The target is the THEM6-like protein from Ruditapes philippinarum.

Target sequence: MHGFSVGGEREGFLCLPTDTDFNLLLTERCLLRECDFALLKFWTENYVYDALSSRKAELLQSGRYTCFKYPIRVFEGFDIVTKISFIDEKSFYVTQSILRNADKCLCATVLSVHQIVGTKMSTLLGSKSTTLNKSEFENVVITFQEFHSDYFKQVKDSWKGV

Starting minibinder sequence: SELDRLLDILFRFIFAVQALERRGDLEAAIRMYEAFLEASNRFLETGDLDEGERHFREALRRYAGPSAEEIYEEVSRRARRQVDLLN

A model of the two together, with the target as the first chain:
């Protein structure tokens, strides 16, 4: 098992007509499907699946939270940046940022929880798990602040006070 | 658990911001988001969940006005569901 990229891992996508609703906007279902593909690649390229398999363990997505602000239209390109925000005793907390290519707009963010089954996180990560020096509560608060800050910065920048 | 309680408070704050935004009250949504930052920063310093809960309720009453009770019930129900889904 080796370390994870600090700035996240970027994957490029294109909104196709089959991915859209009647208004030619990327559906939530199709966006989440692309997020799942980005996650599969992330787990594969970081050898997480290999480490789990060697311990006869599995990775199950237990929950997901999505924040949508701006649409992605048919034929628009977008990137999904996947990073691990927090790790606790049983789960990876992963954030994905969806960036529209033309203007770099943060259109959506996804927080997903991926539970390991069949082993413990300390066993899976070994000594690397000891690099988490902050309390679990501090990590959760910081993750929430970071997860929402880019989204609400865009809201605030688009709104001018009266 | 205390973690679940923390998550519940955090989600209620964020969902209240979203509810105000969807109702078109962007100024209230921004004020509520600023209250979220203040409360979460205070929690990083004190660890006090009771203070966090009070901060949420005070901010909602102040910025949601007559809609505060309706929004409180909506976001509390939504937050409990979201915490259950993350566990």

All structures here are computer models, and every effect on binding is a prediction from evaluating those modelled interfaces, not a measurement.

The first design carries I30V, in the binder's second helix, where Ile30 rests against Lys156 and Trp159 of the target. It scores above the starting sequence and becomes the reference, the design that new mutations are built on and compared with. Val30 keeps both partners and adds target Val155, while binder Leu26 reaches Ser158. The shorter branched side chain may let the two helices settle closer together.

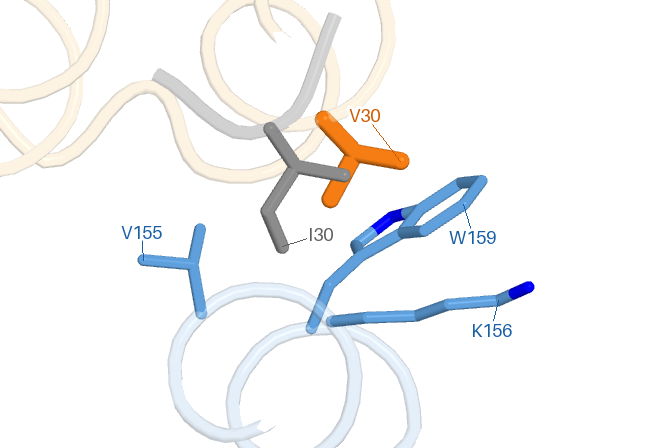
I30V beside Val155, Lys156 and Trp159, with the old side chain in gray, the new one in orange and target residues in blue. Throughout, dashed lines are the polar contacts of just the one model drawn; the discussion ignores those that don't recur across predictions.

F11I changes a first-helix phenylalanine that touches the target's Tyr65 and Phe144. The design scores level with the reference and is not kept. Ile11 holds Phe144 but loses Tyr65, which binder Leu86 picks up, perhaps in compensation.

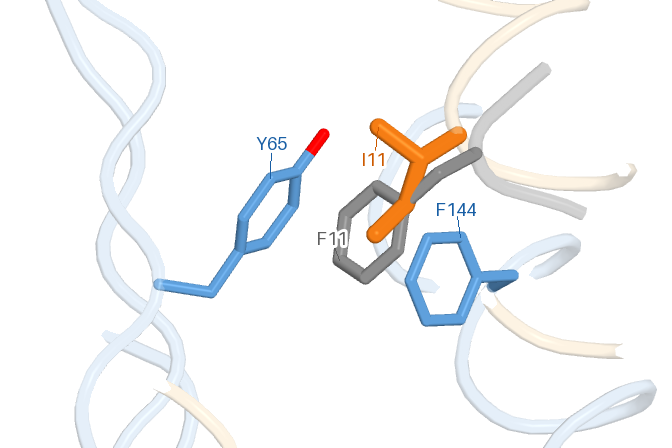
F11I with target Tyr65 and Phe144.

In L37T/Q82I, the second-helix residue Leu37 starts out against target Gln145, while Gln82, in the fourth helix, lies on target Tyr65 and hydrogen-bonds to the backbone of Arg64. The calculation strongly disfavors the pair and finds no reliable binding arrangement. Isoleucine cannot make that hydrogen bond and threonine offers less nonpolar surface than leucine, so either could be responsible.

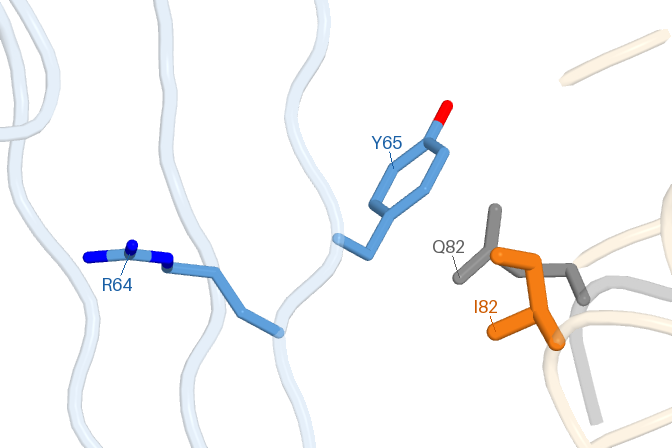
Q82I with target Arg64 and Tyr65.

F36M/Q82L combines another substitution of Gln82 with one at Phe36, a second-helix residue touching the target's Phe144, Gln145 and Phe152. This design scores far below the reference, and its placement on the target is uncertain. Both designs that make position 82 nonpolar fare poorly, which suggests that its amide matters, although neither changes it alone.

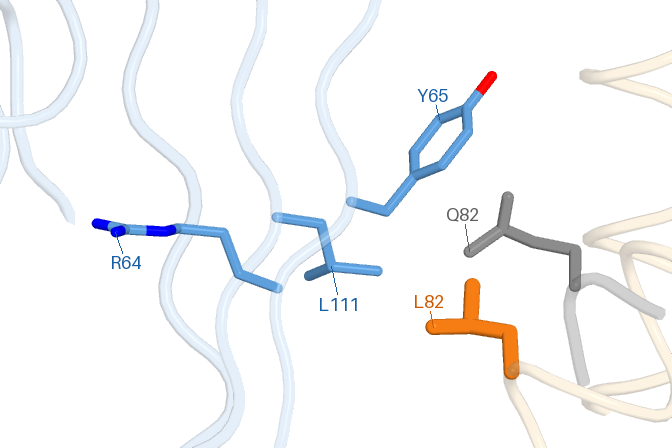
Q82L with target Arg64, Tyr65 and Leu111.

E21R/A29M alters Glu21 in the first helix, which lies against target Tyr151 and hydrogen-bonds to it, and Ala29 in the second, which only grazes target Val155. The result falls below the reference. Arg21 preserves the interactions with Tyr151 and Met29 now meets Val155, but binder Val30 loses Val155 and Leu26 loses Ser158. Methionine may crowd its neighbors away, though the charge reversal could also contribute.

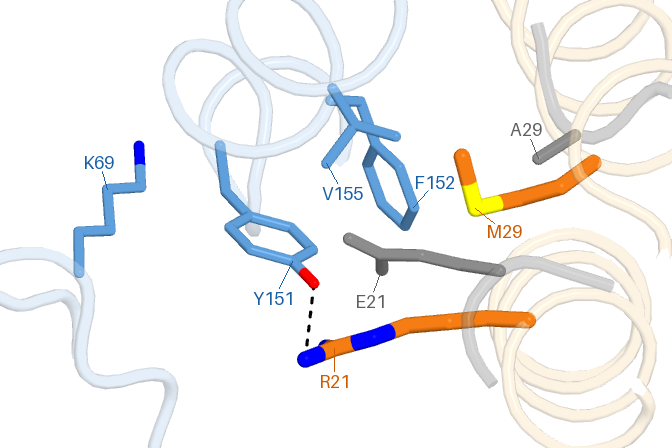
E21R/A29M with target Lys69, Tyr151, Phe152 and Val155.

I14V shortens a first-helix side chain that sits among the target's Phe144, His148 and Phe152. The calculation has no real preference, so Ile14 stays. Valine reaches the same residues, suggesting that the extra carbon is dispensable, although the binder's fourth helix loses its hydrogen bonds to Ser62 and Arg64.

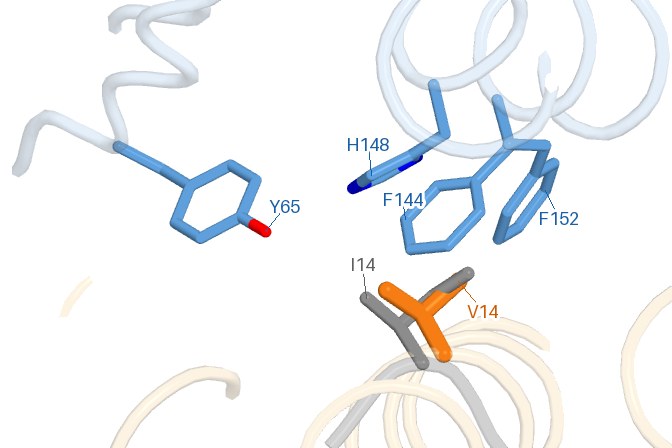
I14V with target Tyr65, Phe144, His148 and Phe152.

V17A/L86F acts on separate parts of the site. Val17, in the first helix, touches Tyr151 and Phe152 on the target helix. Leu86, in the fourth, touches Gly63, Arg64 and Val113 on the target strands, and its backbone hydrogen-bonds to Ser62. The design scores far above the reference and replaces it, with both mutations carried forward. Ala17 retains only Phe152, while Phe86 gives up the hydrogen bond but extends its reach to Tyr65 and Leu111. Since glycine has no side chain, Gly63 plausibly leaves room for a broad ring, but the gain cannot be assigned to either mutation alone.

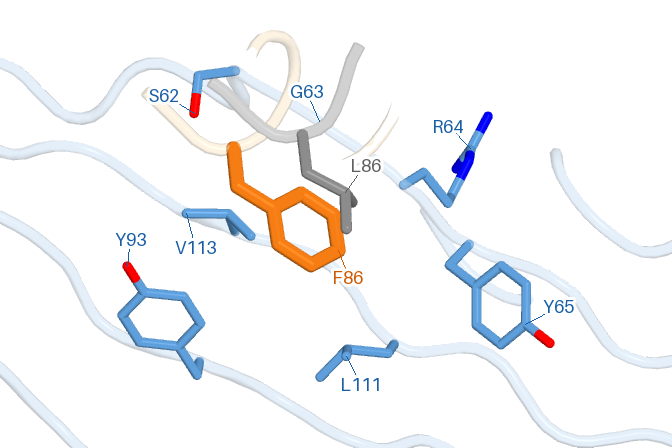
L86F with target Ser62, Gly63, Arg64, Tyr65, Tyr93, Leu111 and Val113.

E27Y/F36I replaces two second-helix residues: Glu27, which leans on target Trp159, and Phe36, which lies over target Phe144 and Gln145. It is heavily disfavored, and modelling yields no dependable complex. As with F36M/Q82L, losing the ring at 36 may remove important packing, but a second mutation again clouds the cause.

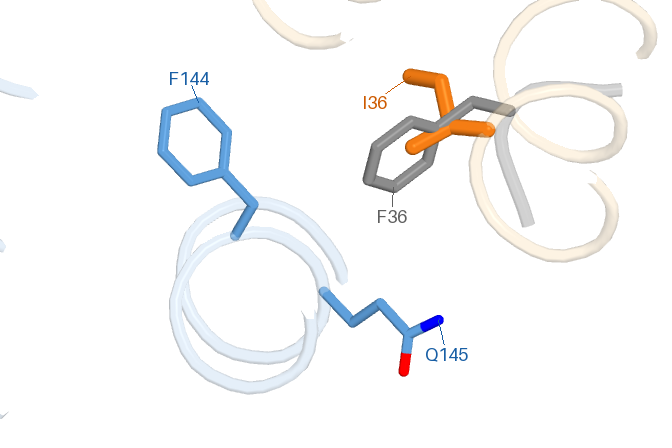
F36I laid onto the earlier design's pose, with target Phe144 and Gln145.

E27R reverses the charge of that same glutamate beside target Trp159. It ranks about even with the reference, which stands. Arg27 also rests on the tryptophan, so the contact probably depends more on the side chain's carbon stem than on its charge.

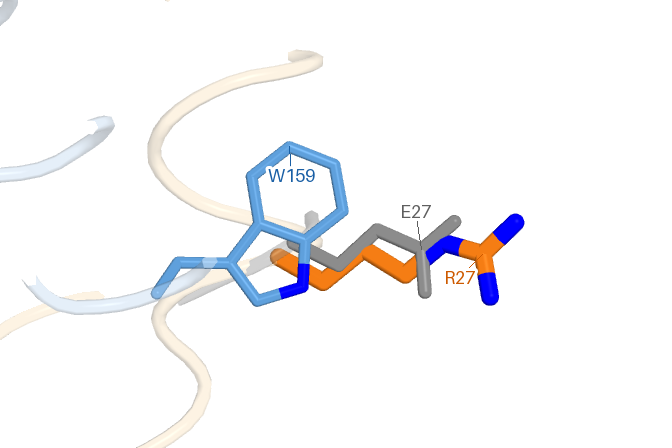
E27R with target Trp159.

F43L removes a second-helix ring that contacts the target's Phe137 and Val141. The calculation disfavors the change. Leu43 reaches Phe137 but not Val141, and binder Glu2 and Leu3 both slip off Phe137. New contacts from binder Leu10 and Leu49 apparently do not make up for the ring's coverage of this hydrophobic patch.

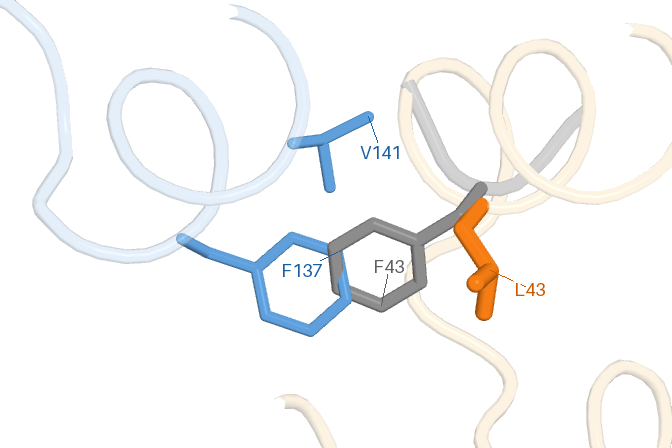
F43L with target Phe137 and Val141.

F86N puts a small polar residue where binder Phe86 covers the target's Gly63, Arg64, Tyr65, Leu111 and Val113. The design lands far below the reference. Asn86 hydrogen-bonds to the Arg64 backbone but otherwise touches only Gly63. The hydrogen bond seems a poor exchange for burying nonpolar surface, and this single mutation supports a real role for the ring.

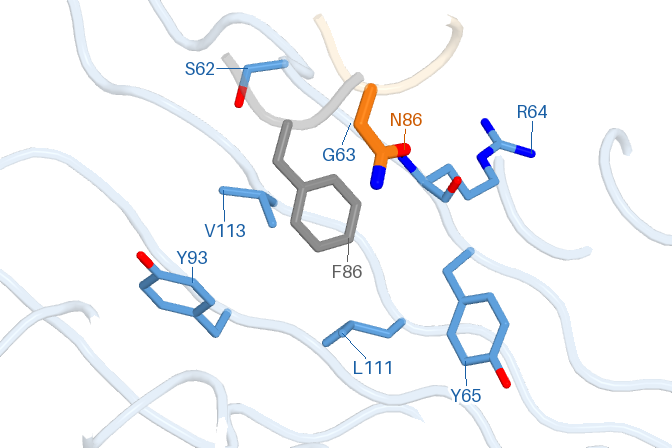
F86N with target Ser62, Gly63, Arg64, Tyr65, Tyr93, Leu111 and Val113.

Y33Q/L37W changes residues one turn apart in the second helix, where Tyr33 meets the target's His148 and Phe152 and Leu37 meets Gln145. The pair is disfavored by a wide margin. Gln33 trades His148 for Val155, Trp37 finds no partner beyond Gln145, and binder Ala17 loses Phe152. Lost aromatic packing at 33, excess bulk at 37, or both could explain the drop.

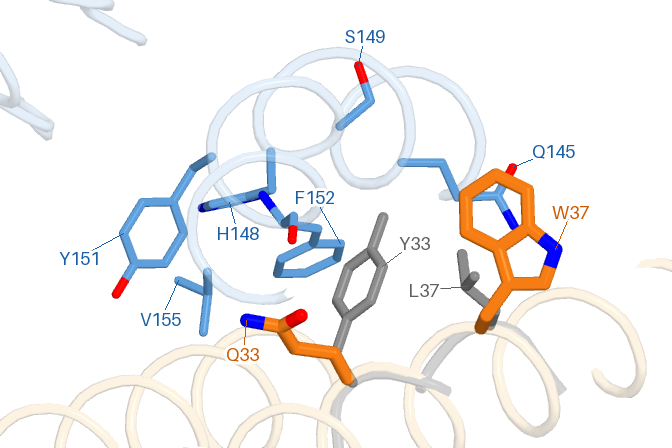
Y33Q/L37W with target Gln145, His148, Ser149, Tyr151, Phe152 and Val155.

E34R swaps the charge of a second-helix glutamate that only brushes target Lys156. It scores well below the reference. Arg34 brings a positive charge close to the lysine, so repulsion probably replaces a favorable attraction. Even a residue with little direct contact can matter through its charge.

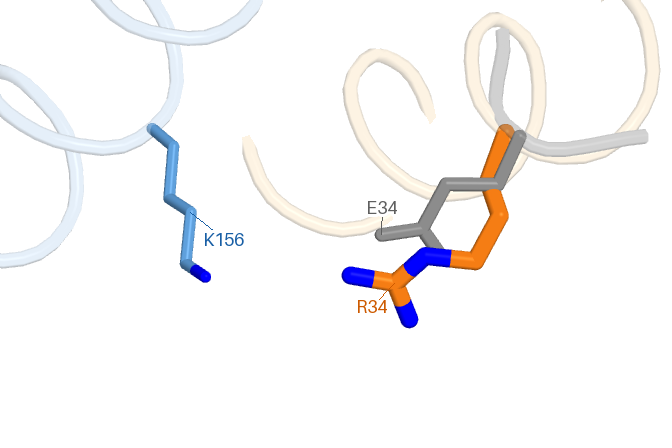
E34R with target Lys156.

L3A trims a leucine near the start of the first helix, in contact with the target's Tyr93 and Phe137. The calculation puts it far below the reference. Ala3 loses Tyr93 and hardly reaches Phe137, likely leaving a gap where leucine links a target strand to the target helix.

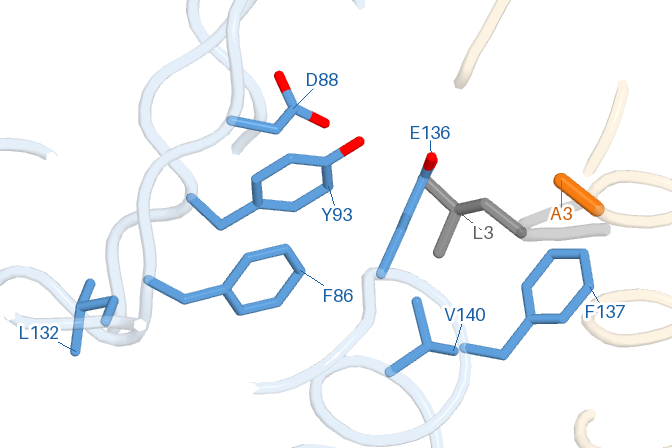
L3A with target residues including Asp88, Tyr93, Phe137 and Val140.

One turn along, L6M changes a leucine set against the target's Phe137, Val140 and Val141. This design is strongly disfavored. Met6 misses Val141, and binder Glu2 loses Phe137. Leucine's branched shape may fit better, though these modest differences do not fully account for so large a drop.

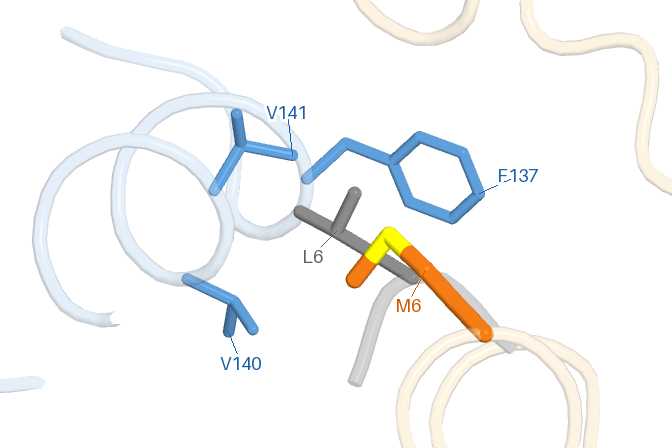
L6M with target Phe137, Val140 and Val141.

L44M makes the same substitution in the second helix, where Leu44 touches the target's Glu138 and Val141. It scores above the reference and takes its place. Met44 keeps both contacts and adds Ile142, and binder Leu3 gains Asp88. The longer, flexible side chain appears suited to reaching hydrophobic surface at this edge of the site.

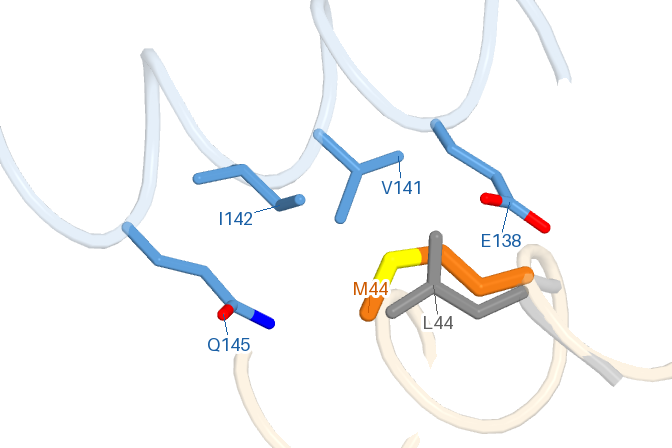
L44M with target Glu138, Val141, Ile142 and Gln145.

F11Y/I14F enlarges two first-helix residues: Phe11, which contacts the target's Tyr65 and Phe144, and Ile14, which contacts His148 and Phe152. The design scores far below the reference, with no trustworthy docking position. Smaller side chains were tolerated at each position, so added bulk or a buried hydroxyl may disturb this aromatic region, though the two effects cannot be separated.

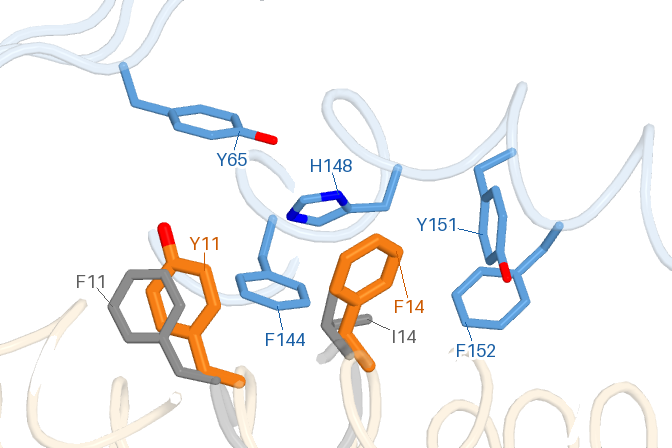
F11Y/I14F with target Tyr65, Phe144, His148, Tyr151 and Phe152.

R61E/Y72F changes Arg61 in the third helix and Tyr72 in the fourth, neither of which touches the target consistently. The outcome is essentially a tie, and the mutations are not kept. The new residues make no lasting contact either, which probably explains the indifference.

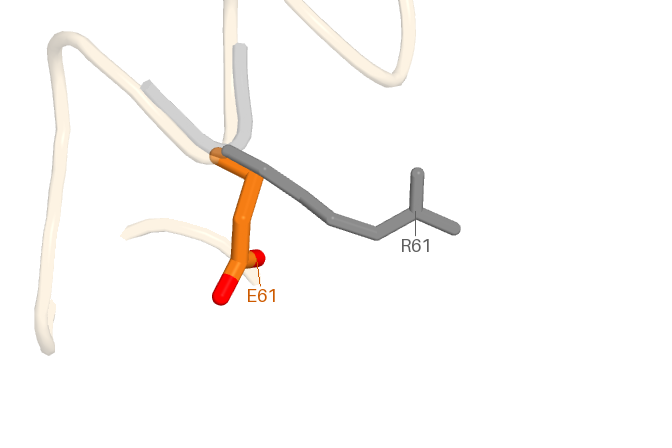
R61E, with no target residue near enough to be drawn.

The best design overall carries V17A/I30V/L44M/L86F. It scores far above the starting design, and its interface is predicted with confidence.

Final sequence: SELDRLLDILFRFIFAAQALERRGDLEAAVRMYEAFLEASNRFMETGDLDEGERHFREALRRYAGPSAEEIYEEVSRRARRQVDLFN

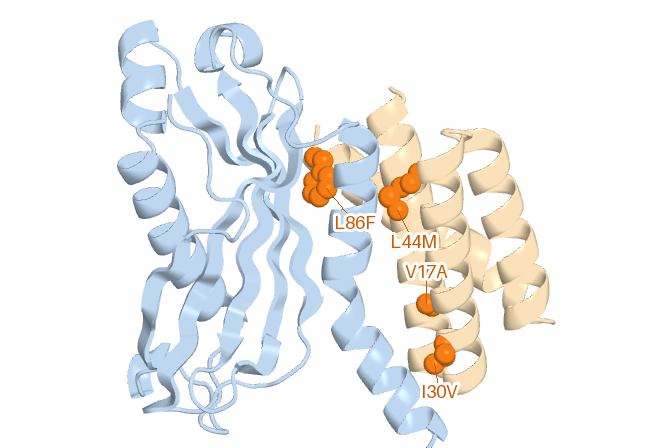
The final complex, with the target in pale blue, the binder in pale orange and side chains that differ from the start as orange spheres.

The predictions favor a binder that lays hydrophobic side chains along the target helix from Phe137 to Trp159 and also covers the neighboring strands. Around the target's Phe137, Val141 and Ile142, they prefer leucine at binder positions 3 and 6, phenylalanine at 43 and methionine at 44. On the strands, they favor a large nonpolar side chain, phenylalanine, at binder position 86. Near the target's Val155 and Trp159, valine suits position 30, and an acidic residue suits 34, which forms a salt bridge with Lys156 in the final model.

Binder Tyr33, Phe36, Leu37 and Gln82 look worth keeping, though they were only changed in double mutants, and Ala17 was never assessed separately. Ser40 and Asn41 hydrogen-bond to target Gln145 in the model but are untested. There is some freedom for slightly smaller hydrophobic residues at 11 or 14, and for either charge at 27. The calculation argues against enlarging 11 and 14 together, shrinking 3 or 43, placing a small polar residue at 86, and pointing a positive charge at the target's Lys156.